The target was a YbhB/YbcL family Raf kinase inhibitor-like protein from Spirochaetota.

Target sequence: MIVSCPAFAHGVIPDRFGKRSKDKLHGMPTRSFAVRIEQAPVETVSYALLFDDPDAAPFCGFPWVHWTVANLTKPVIEEDGSRNNPDFIQGVNSWYEADGSQVPADYSCFGGPAPPKGTHDYRLRVWALDTTLELQPGFALAQLEHAIEGHILATVQLNARYSA

Starting nanobody, numbered sequentially along the chain: QVQLQESGGGLVQAGGSLRLSCTYSGQTSSIFSLGWFRQAPGKERETVATIVFRSGRTQYADAVKGRFTISRDNAKDTVYLEMNSLKPEDTAVYYCASLDYDPIIGFTLNWGQGTQVTVSS

Predicted structure:
């Protein structure tokens, strides 16, 4: 399985996807990057993805969840696809814990890189699955992790950096 | 801006206990999380423990897991670090730091002045 993400191609995520983006909701960068999947196992029914920042853990106590996707059935997400009528479901990102409004639907989407200091290594993991998952929009990372157990046909990880 | 004041450092024998306090003031509604960090001579500053204010979620460095406990007292605007079973390698300057969030500015870090903890063998 091959995952192509132009935002990761040069090892640094472009600013239009992070803290210097013009596209923001409550300070959260909202412009998602494109993802393309090729040569998935023939049994593949759906895809899941997790975009996170393990380098946030020293500052906030846990890896920062930037984007979770489930029940992606097409092998493509176009740029800005997180908030443009997606045909997949999305989990709540860690920006939800930063916002006092407590509206989970506003944070069930891509939330871009915004490190407070230094340069962080971001991870994009993509799973090919033999089923769709019984999840609802706004699902937590733990629900995704549990739901994919026993269904993983292939996994690809990409890494790229973003600086404060 | 958030202001942080550490207290409770000192000299303690190995196997002993100590409690550090971090009192926060100013624009405290902006605090996303608060943590304890330490820096030994000649080493880089490292995370010891953190607590997320809204959820109460905590995280610990592996070296202190089971020995140290972070907690928050909202009534006193104070975060504590309870340190038990102290070892000489826990000797460091301990810093309180807050990770603050503002929708316009983004994330910022604020540091206290530090408090010395010395564990004698």

All structures and outcomes described here were computed with a structural model, and although plausible, they remain unverified by experiment.

Round 1 applied F32P, Y101H, P103F and F107I to the starting design, which served as the reference. The predicted change in binding was a large decrease. In the reference, binder Phe32 in CDR1 nestled among the target's Cys60, Phe62, Trp64, Glu97 and Ala98. In CDR3, Tyr101 hydrogen-bonded to the backbone of target His26 and lay against Trp95 and Ala98, Pro103 rested on His26, and Phe107 met Trp64, Trp95 and Pro116. The variant could not be placed reliably on the target. Disturbing several aromatic contacts at once may have been too much, but no single edit could be blamed.

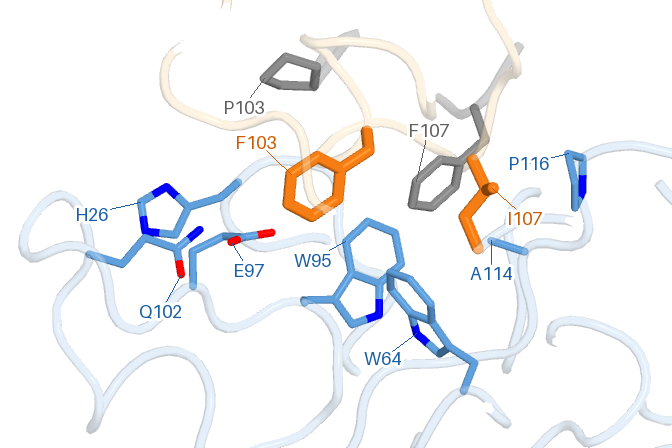
F107I and P103F near target His26, Trp64, Trp95 and Pro116, with old side chains in gray, new ones in orange and target residues in blue. Only one of the repeated predictions is pictured each time, with dashes for its possible hydrogen bonds; some don't hold up in repeat predictions, and the text doesn't count them.

Round 2 tested T108S in CDR3, which likely left complex formation unaffected. Binder Thr108 had no lasting contact with the target, and serine only grazed target Pro116. The missing methyl group apparently mattered little at the edge of the interface, and the reference was kept.

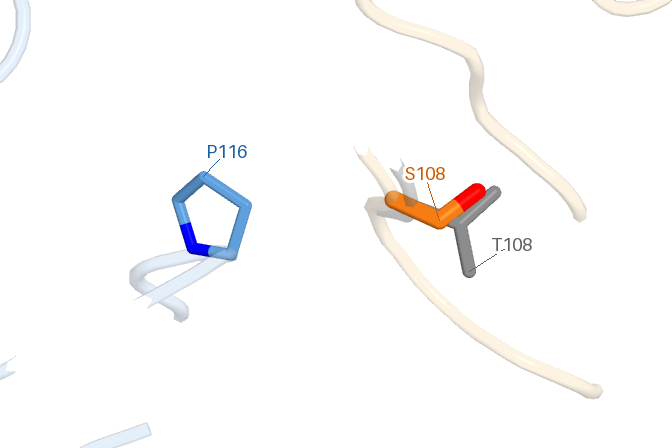
T108S beside target Pro116.

Round 3 introduced P103R in CDR3. On this prediction, the edit would make binding much stronger. Like the proline, arginine lay against target His26, but its long, positively charged side chain also formed a salt bridge with target Asp99. Elsewhere, binder Phe37 gained contact with target Phe59, binder Val52 met target Glu97, and binder Arg54 hydrogen-bonded to the backbone of target Ser101. Adding a charge pair while preserving the old packing probably explained the gain. This variant became the reference.

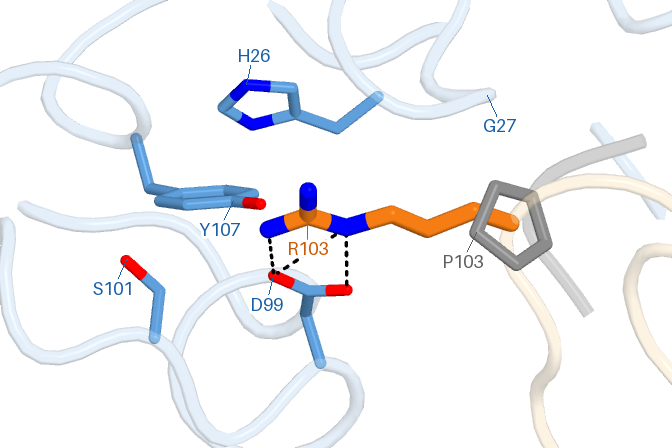
P103R with target His26, Gly27 and Asp99.

In round 4, the F107D change was predicted to hurt binding severely. Binder Phe107 had filled a largely nonpolar patch formed by the target's Trp64, Trp95, Ala114 and Pro116, whereas the aspartate variant had no dependable bound arrangement. A short, charged side chain is costly to strip of water and probably could not replace that hydrophobic packing. The edit was discarded.

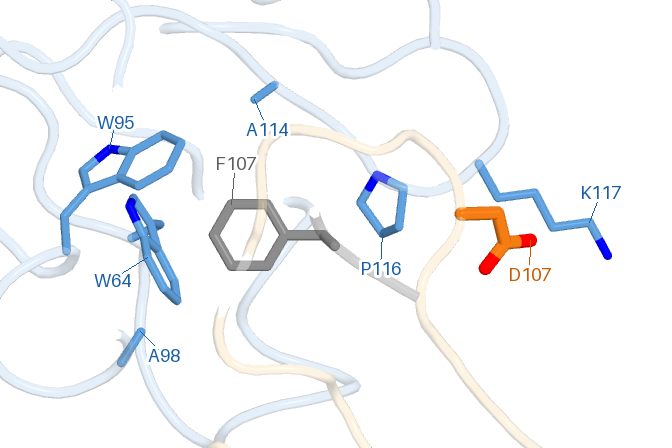
F107D, overlaid on the reference pose, among target Trp64, Trp95, Ala114 and Pro116.

Round 5 combined T50N, S55F and R57S in CDR2 with Y101R in CDR3. In this variant, the modelled association with the target was far weaker than in the reference. Asn50, like the threonine, merely skimmed target residues Pro58 to Gly61. Phe55 gave up the serine's hydrogen bond to target Glu97, and Ser57 lost the arginine's contact with target Phe62. Arg101 formed a salt bridge with Glu97 but abandoned the tyrosine's contacts with target His26, Trp95, Ala98 and Asp99.

Binder Arg54 found new contacts, while Phe32, Thr47 and Val52 each lost some. The new charge pair evidently did not make up for the combined losses, and the reference stood.

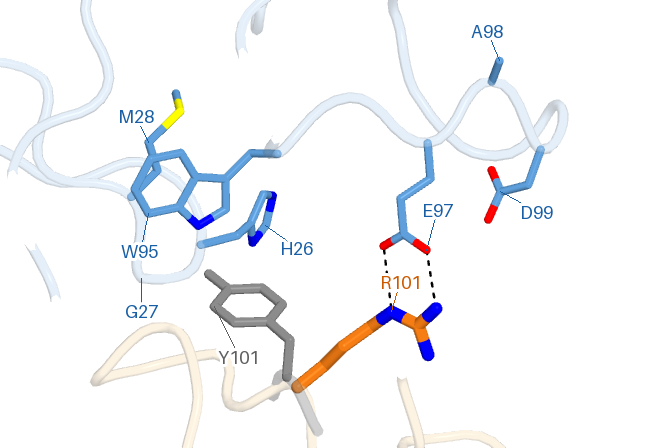
Y101R with target His26, Trp95, Glu97, Ala98 and Asp99.

Round 6 brought together F32Y, T50L, S55G and F107R. The computed verdict was greatly reduced binding, and the model found no trustworthy placement for the variant. On the binder, the edits added a hydroxyl to the closely surrounded Phe32, enlarged the lightly engaged Thr50, removed the Ser55 hydroxyl that bonded to target Glu97, and put a charge where Phe107 had met nonpolar surface. Any of these could have contributed, and none was kept.

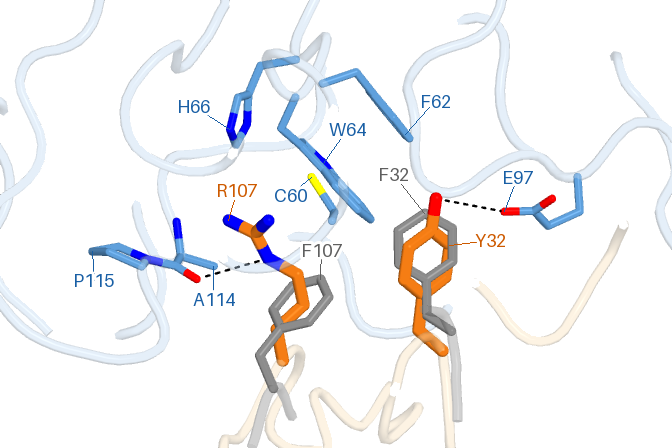
F107R and F32Y near target Cys60, Phe62, Trp64 and Ala114.

For R54Q in round 7, the predicted change in binding was essentially none. Binder Arg54 in CDR2 had hydrogen-bonded to target Tyr96 and the Ser101 backbone and leaned on Tyr96, Glu97 and Gly100. Glutamine only brushed the last two. The arginine's extensive network therefore seemed dispensable, perhaps because water can satisfy such polar groups about equally well. The reference was unchanged.

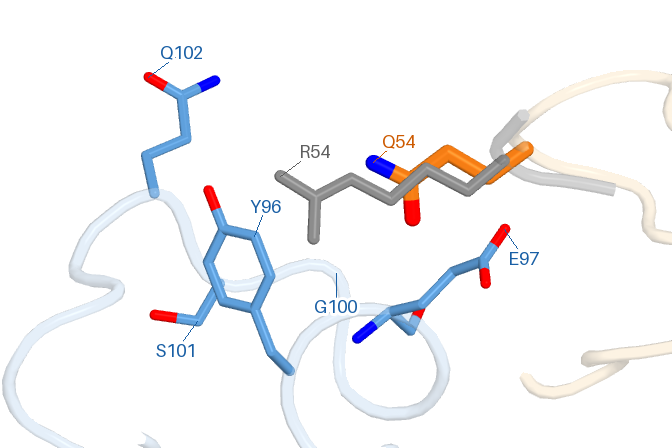
R54Q near target Tyr96, Glu97, Gly100 and Ser101.

Round 8 tested R103E, which likely disfavored complex formation strongly. Binder Glu103 still lay against target His26, but the salt bridge to target Asp99 was gone and like charges now stood near each other. Binder Val52 gained contact with target Phe62, while the binder's Phe37, Arg54 and Tyr101 all lost contacts. The result supported the inference that charge mattered at position 103, and arginine was retained.

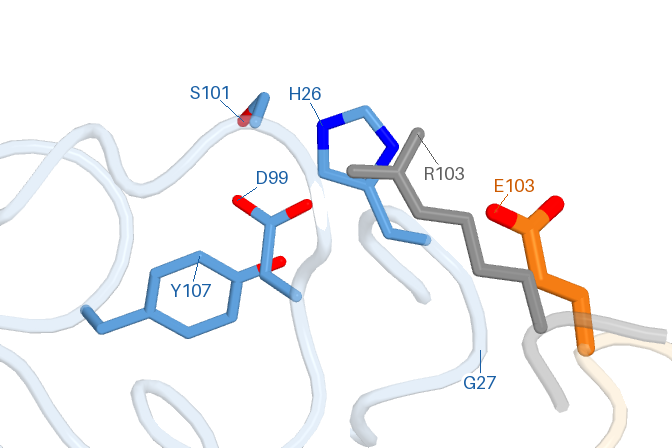
R103E with target His26 and Asp99.

Round 9 combined T50Y, R103H, F107W and T108Y. On this prediction, the edits would make binding much weaker. No credible complex emerged. Binder Thr50 and Thr108 had made only glancing contacts, and Phe107 already fitted against the target's tryptophans, so larger rings may have crowded the interface. Histidine, being shorter and mostly uncharged, was also a doubtful substitute for arginine opposite target Asp99. These effects could not be separated, and the set was dropped.

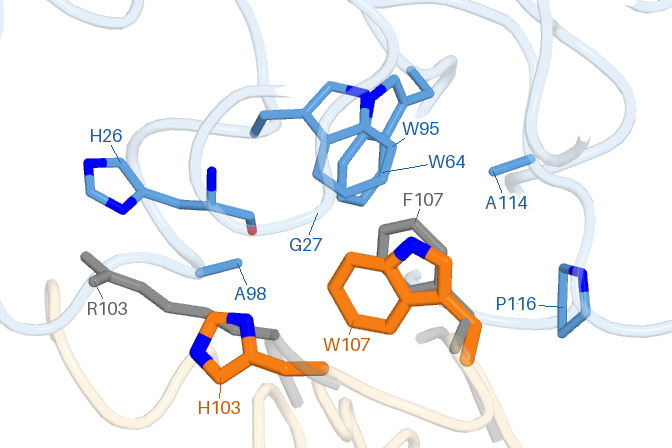
F107W and R103H near target His26, Trp64, Trp95 and Pro116.

In round 10, the L109Y change in CDR3 was predicted to be about neutral for binding. Binder Leu109 lay against target Phe59, and tyrosine kept that contact while also reaching target Pro116. The ring was accommodated, but the extra contact brought no evident benefit, so leucine stayed.

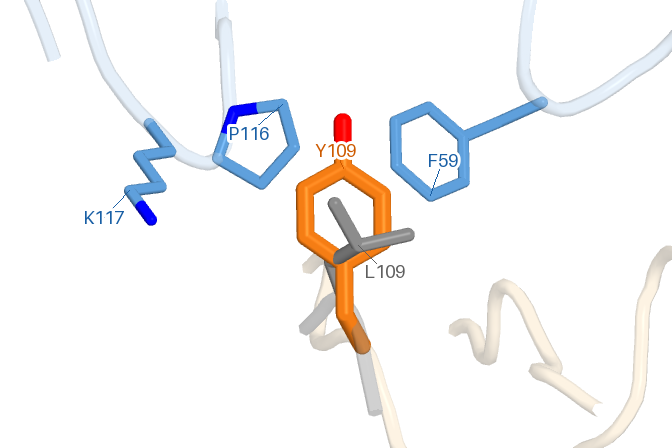
L109Y beside target Phe59, Pro116 and Lys117.

Round 11 tested R103W. In this variant, the target was predicted to be held far more weakly than in the reference. Binder Trp103 rested on target His26 and hydrogen-bonded to target Asp99, while the binder's Thr47, Val52 and Arg54 lost some packing. Although tryptophan reached the same partners as arginine, a neutral hydrogen bond from a rigid ring apparently could not replace the salt bridge. The reference was kept.

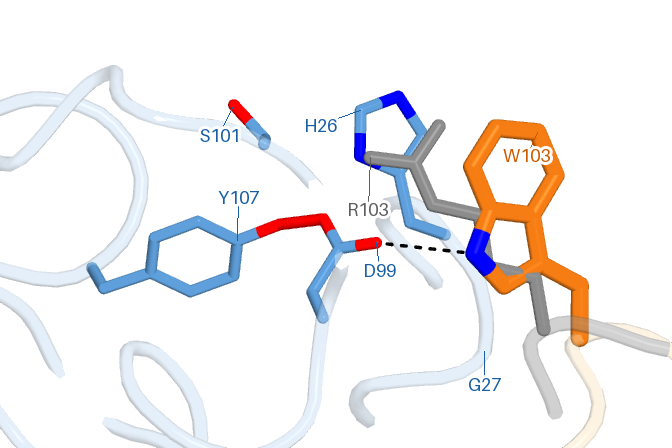
R103W with target His26 and Asp99.

The computed verdict on Y101S in round 12 was sharply reduced binding. Binder Tyr101 had spread its ring over target Trp95, Ala98 and Asp99 and hydrogen-bonded to the His26 backbone. With serine, the model settled on no reliable complex. So small a side chain could presumably neither cover that surface nor reach His26, and the edit was rejected.

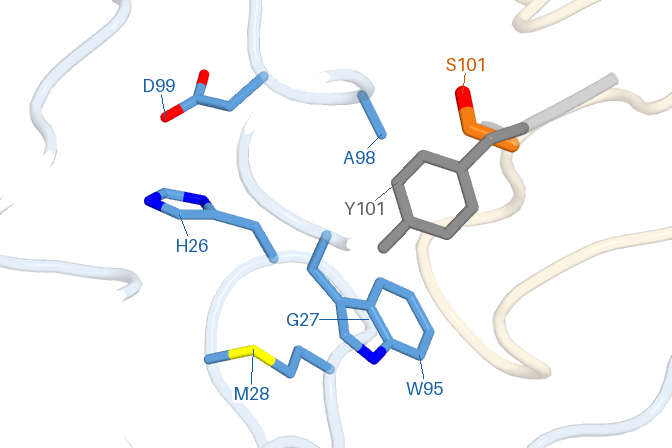
Y101S near target His26, Trp95, Ala98 and Asp99.

For L109F in round 13, the predicted change in binding was a decrease. Like tyrosine before it, binder Phe109 added target Pro116 to the leucine's contact with target Phe59. Binder Leu99 gained contact with Phe59 and binder Arg54 switched backbone partners, but framework Phe37 lost its hold on target Pro58 and Phe59. That loss may have contributed, although the contacts did not explain why such similar rings fared differently. Leucine again stayed.

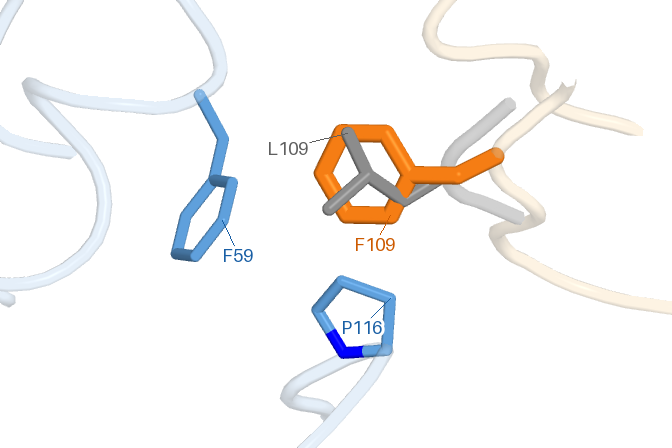
L109F beside target Phe59 and Pro116.

Round 14 combined F32Y, R54L, L99P and R103K, which together likely disfavored complex formation strongly. The variant could not be positioned with any certainty. On the binder, Tyr32 brought a hydroxyl into a snug site, and Leu54 could not make the arginine's side-chain hydrogen bonds. Pro99 replaced a leucine that touched target Pro116 and may have distorted CDR3. Lys103 kept the positive charge with a shorter reach. Because all arrived together, lysine's own suitability remained unknown, and the reference stood.

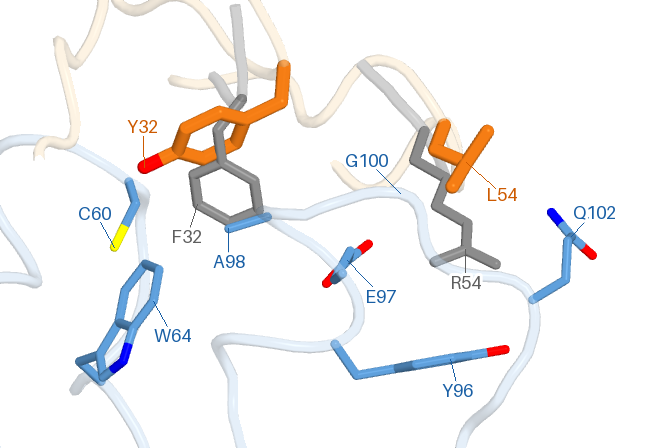
F32Y and R54L, overlaid on the reference pose, near target Cys60, Trp64, Tyr96 and Glu97.

Round 15 combined R54K, Y101F, F107M and T108S. On this prediction, the edits would make binding stronger. Binder Lys54 kept only the contact with target Gly100. Phe101 lost the hydrogen bond to target His26 but still covered Trp95, Ala98 and Asp99, suggesting that the ring mattered more than the hydroxyl. Met107 stayed against target Trp64 and Pro116 while releasing Trp95 and Ala114, and Ser108 grazed Pro116 as threonine had.

Meanwhile, binder Thr50 and Leu99 both gained packing against target Phe59. Flexible, nonpolar methionine may have let the interface settle more closely, but no edit could be credited alone. All four were carried into the new reference.

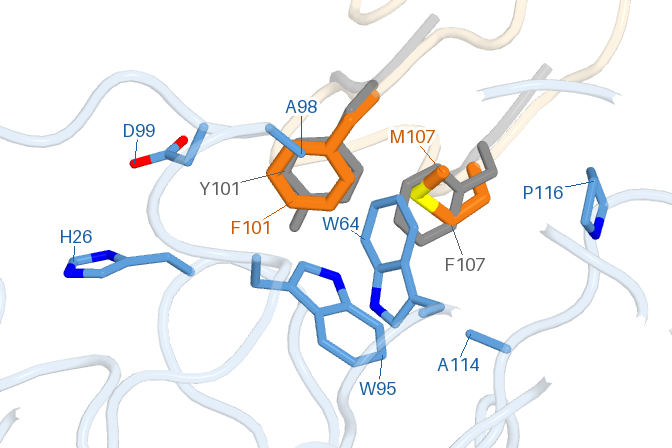
Y101F and F107M among target Trp64, Trp95, Ala98, Asp99 and Pro116.

In round 16, the L34V change in CDR1 was predicted to help binding. Neither leucine nor valine at this binder position made sustained contact with the target, so the contacts offered no explanation. The smaller, branched side chain may have acted indirectly on the neighboring Phe32 and Ser33. This variant became the reference.

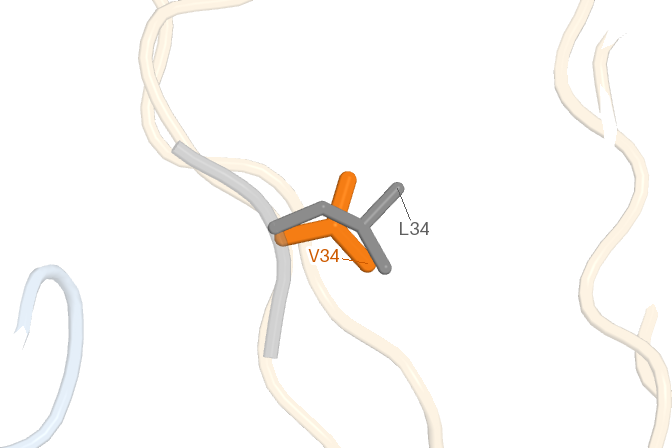
L34V, with no target residue close enough to be drawn.

That reference was the best design overall, carrying L34V, R54K, Y101F, P103R, F107M and T108S. Its interface was modelled with confidence, and its predicted binding was far better than that of the starting design.

Final sequence: QVQLQESGGGLVQAGGSLRLSCTYSGQTSSIFSVGWFRQAPGKERETVATIVFKSGRTQYADAVKGRFTISRDNAKDTVYLEMNSLKPEDTAVYYCASLDFDRIIGMSLNWGQGTQVTVSS

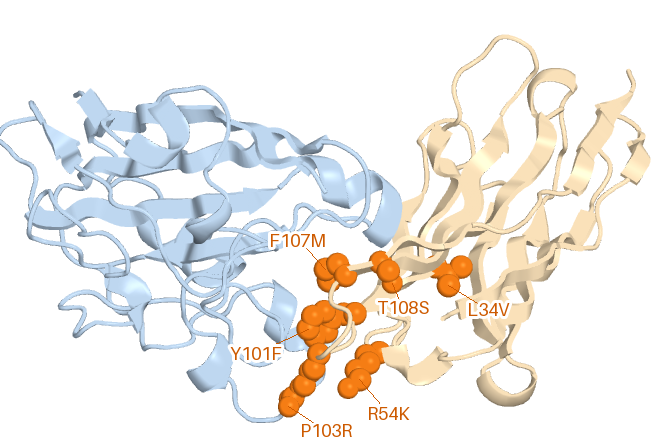
The whole final complex, with the target in pale blue, the binder in pale orange and side chains that differ from the start as orange spheres.

For this target, the predictions favored a largely hydrophobic interface with a well-placed positive charge. Binder position 103 did best with arginine, resting on target His26 and pairing with Asp99. Position 101 called for an aromatic ring over target Trp95 and Ala98, and position 107 for a nonpolar side chain, phenylalanine or methionine, against target Trp64 and Pro116. Phe32 occupied the site beside target Cys60, Phe62 and Trp64, though it was never altered alone.

Target Phe59 was surrounded by the binder's Phe37, Thr50, Leu99, Leu109 and Trp111. Binder Ser33 and Thr47 hydrogen-bonded to the target backbone there, and Ser55 to target Glu97. Valine was preferred to leucine at binder position 34, while positions 54 and 108 tolerated modest polar substitutions. The predictions argued against glutamate or tryptophan at 103, serine at 101, aspartate at 107 and phenylalanine at 109, and against making drastic changes to several contacting residues at once.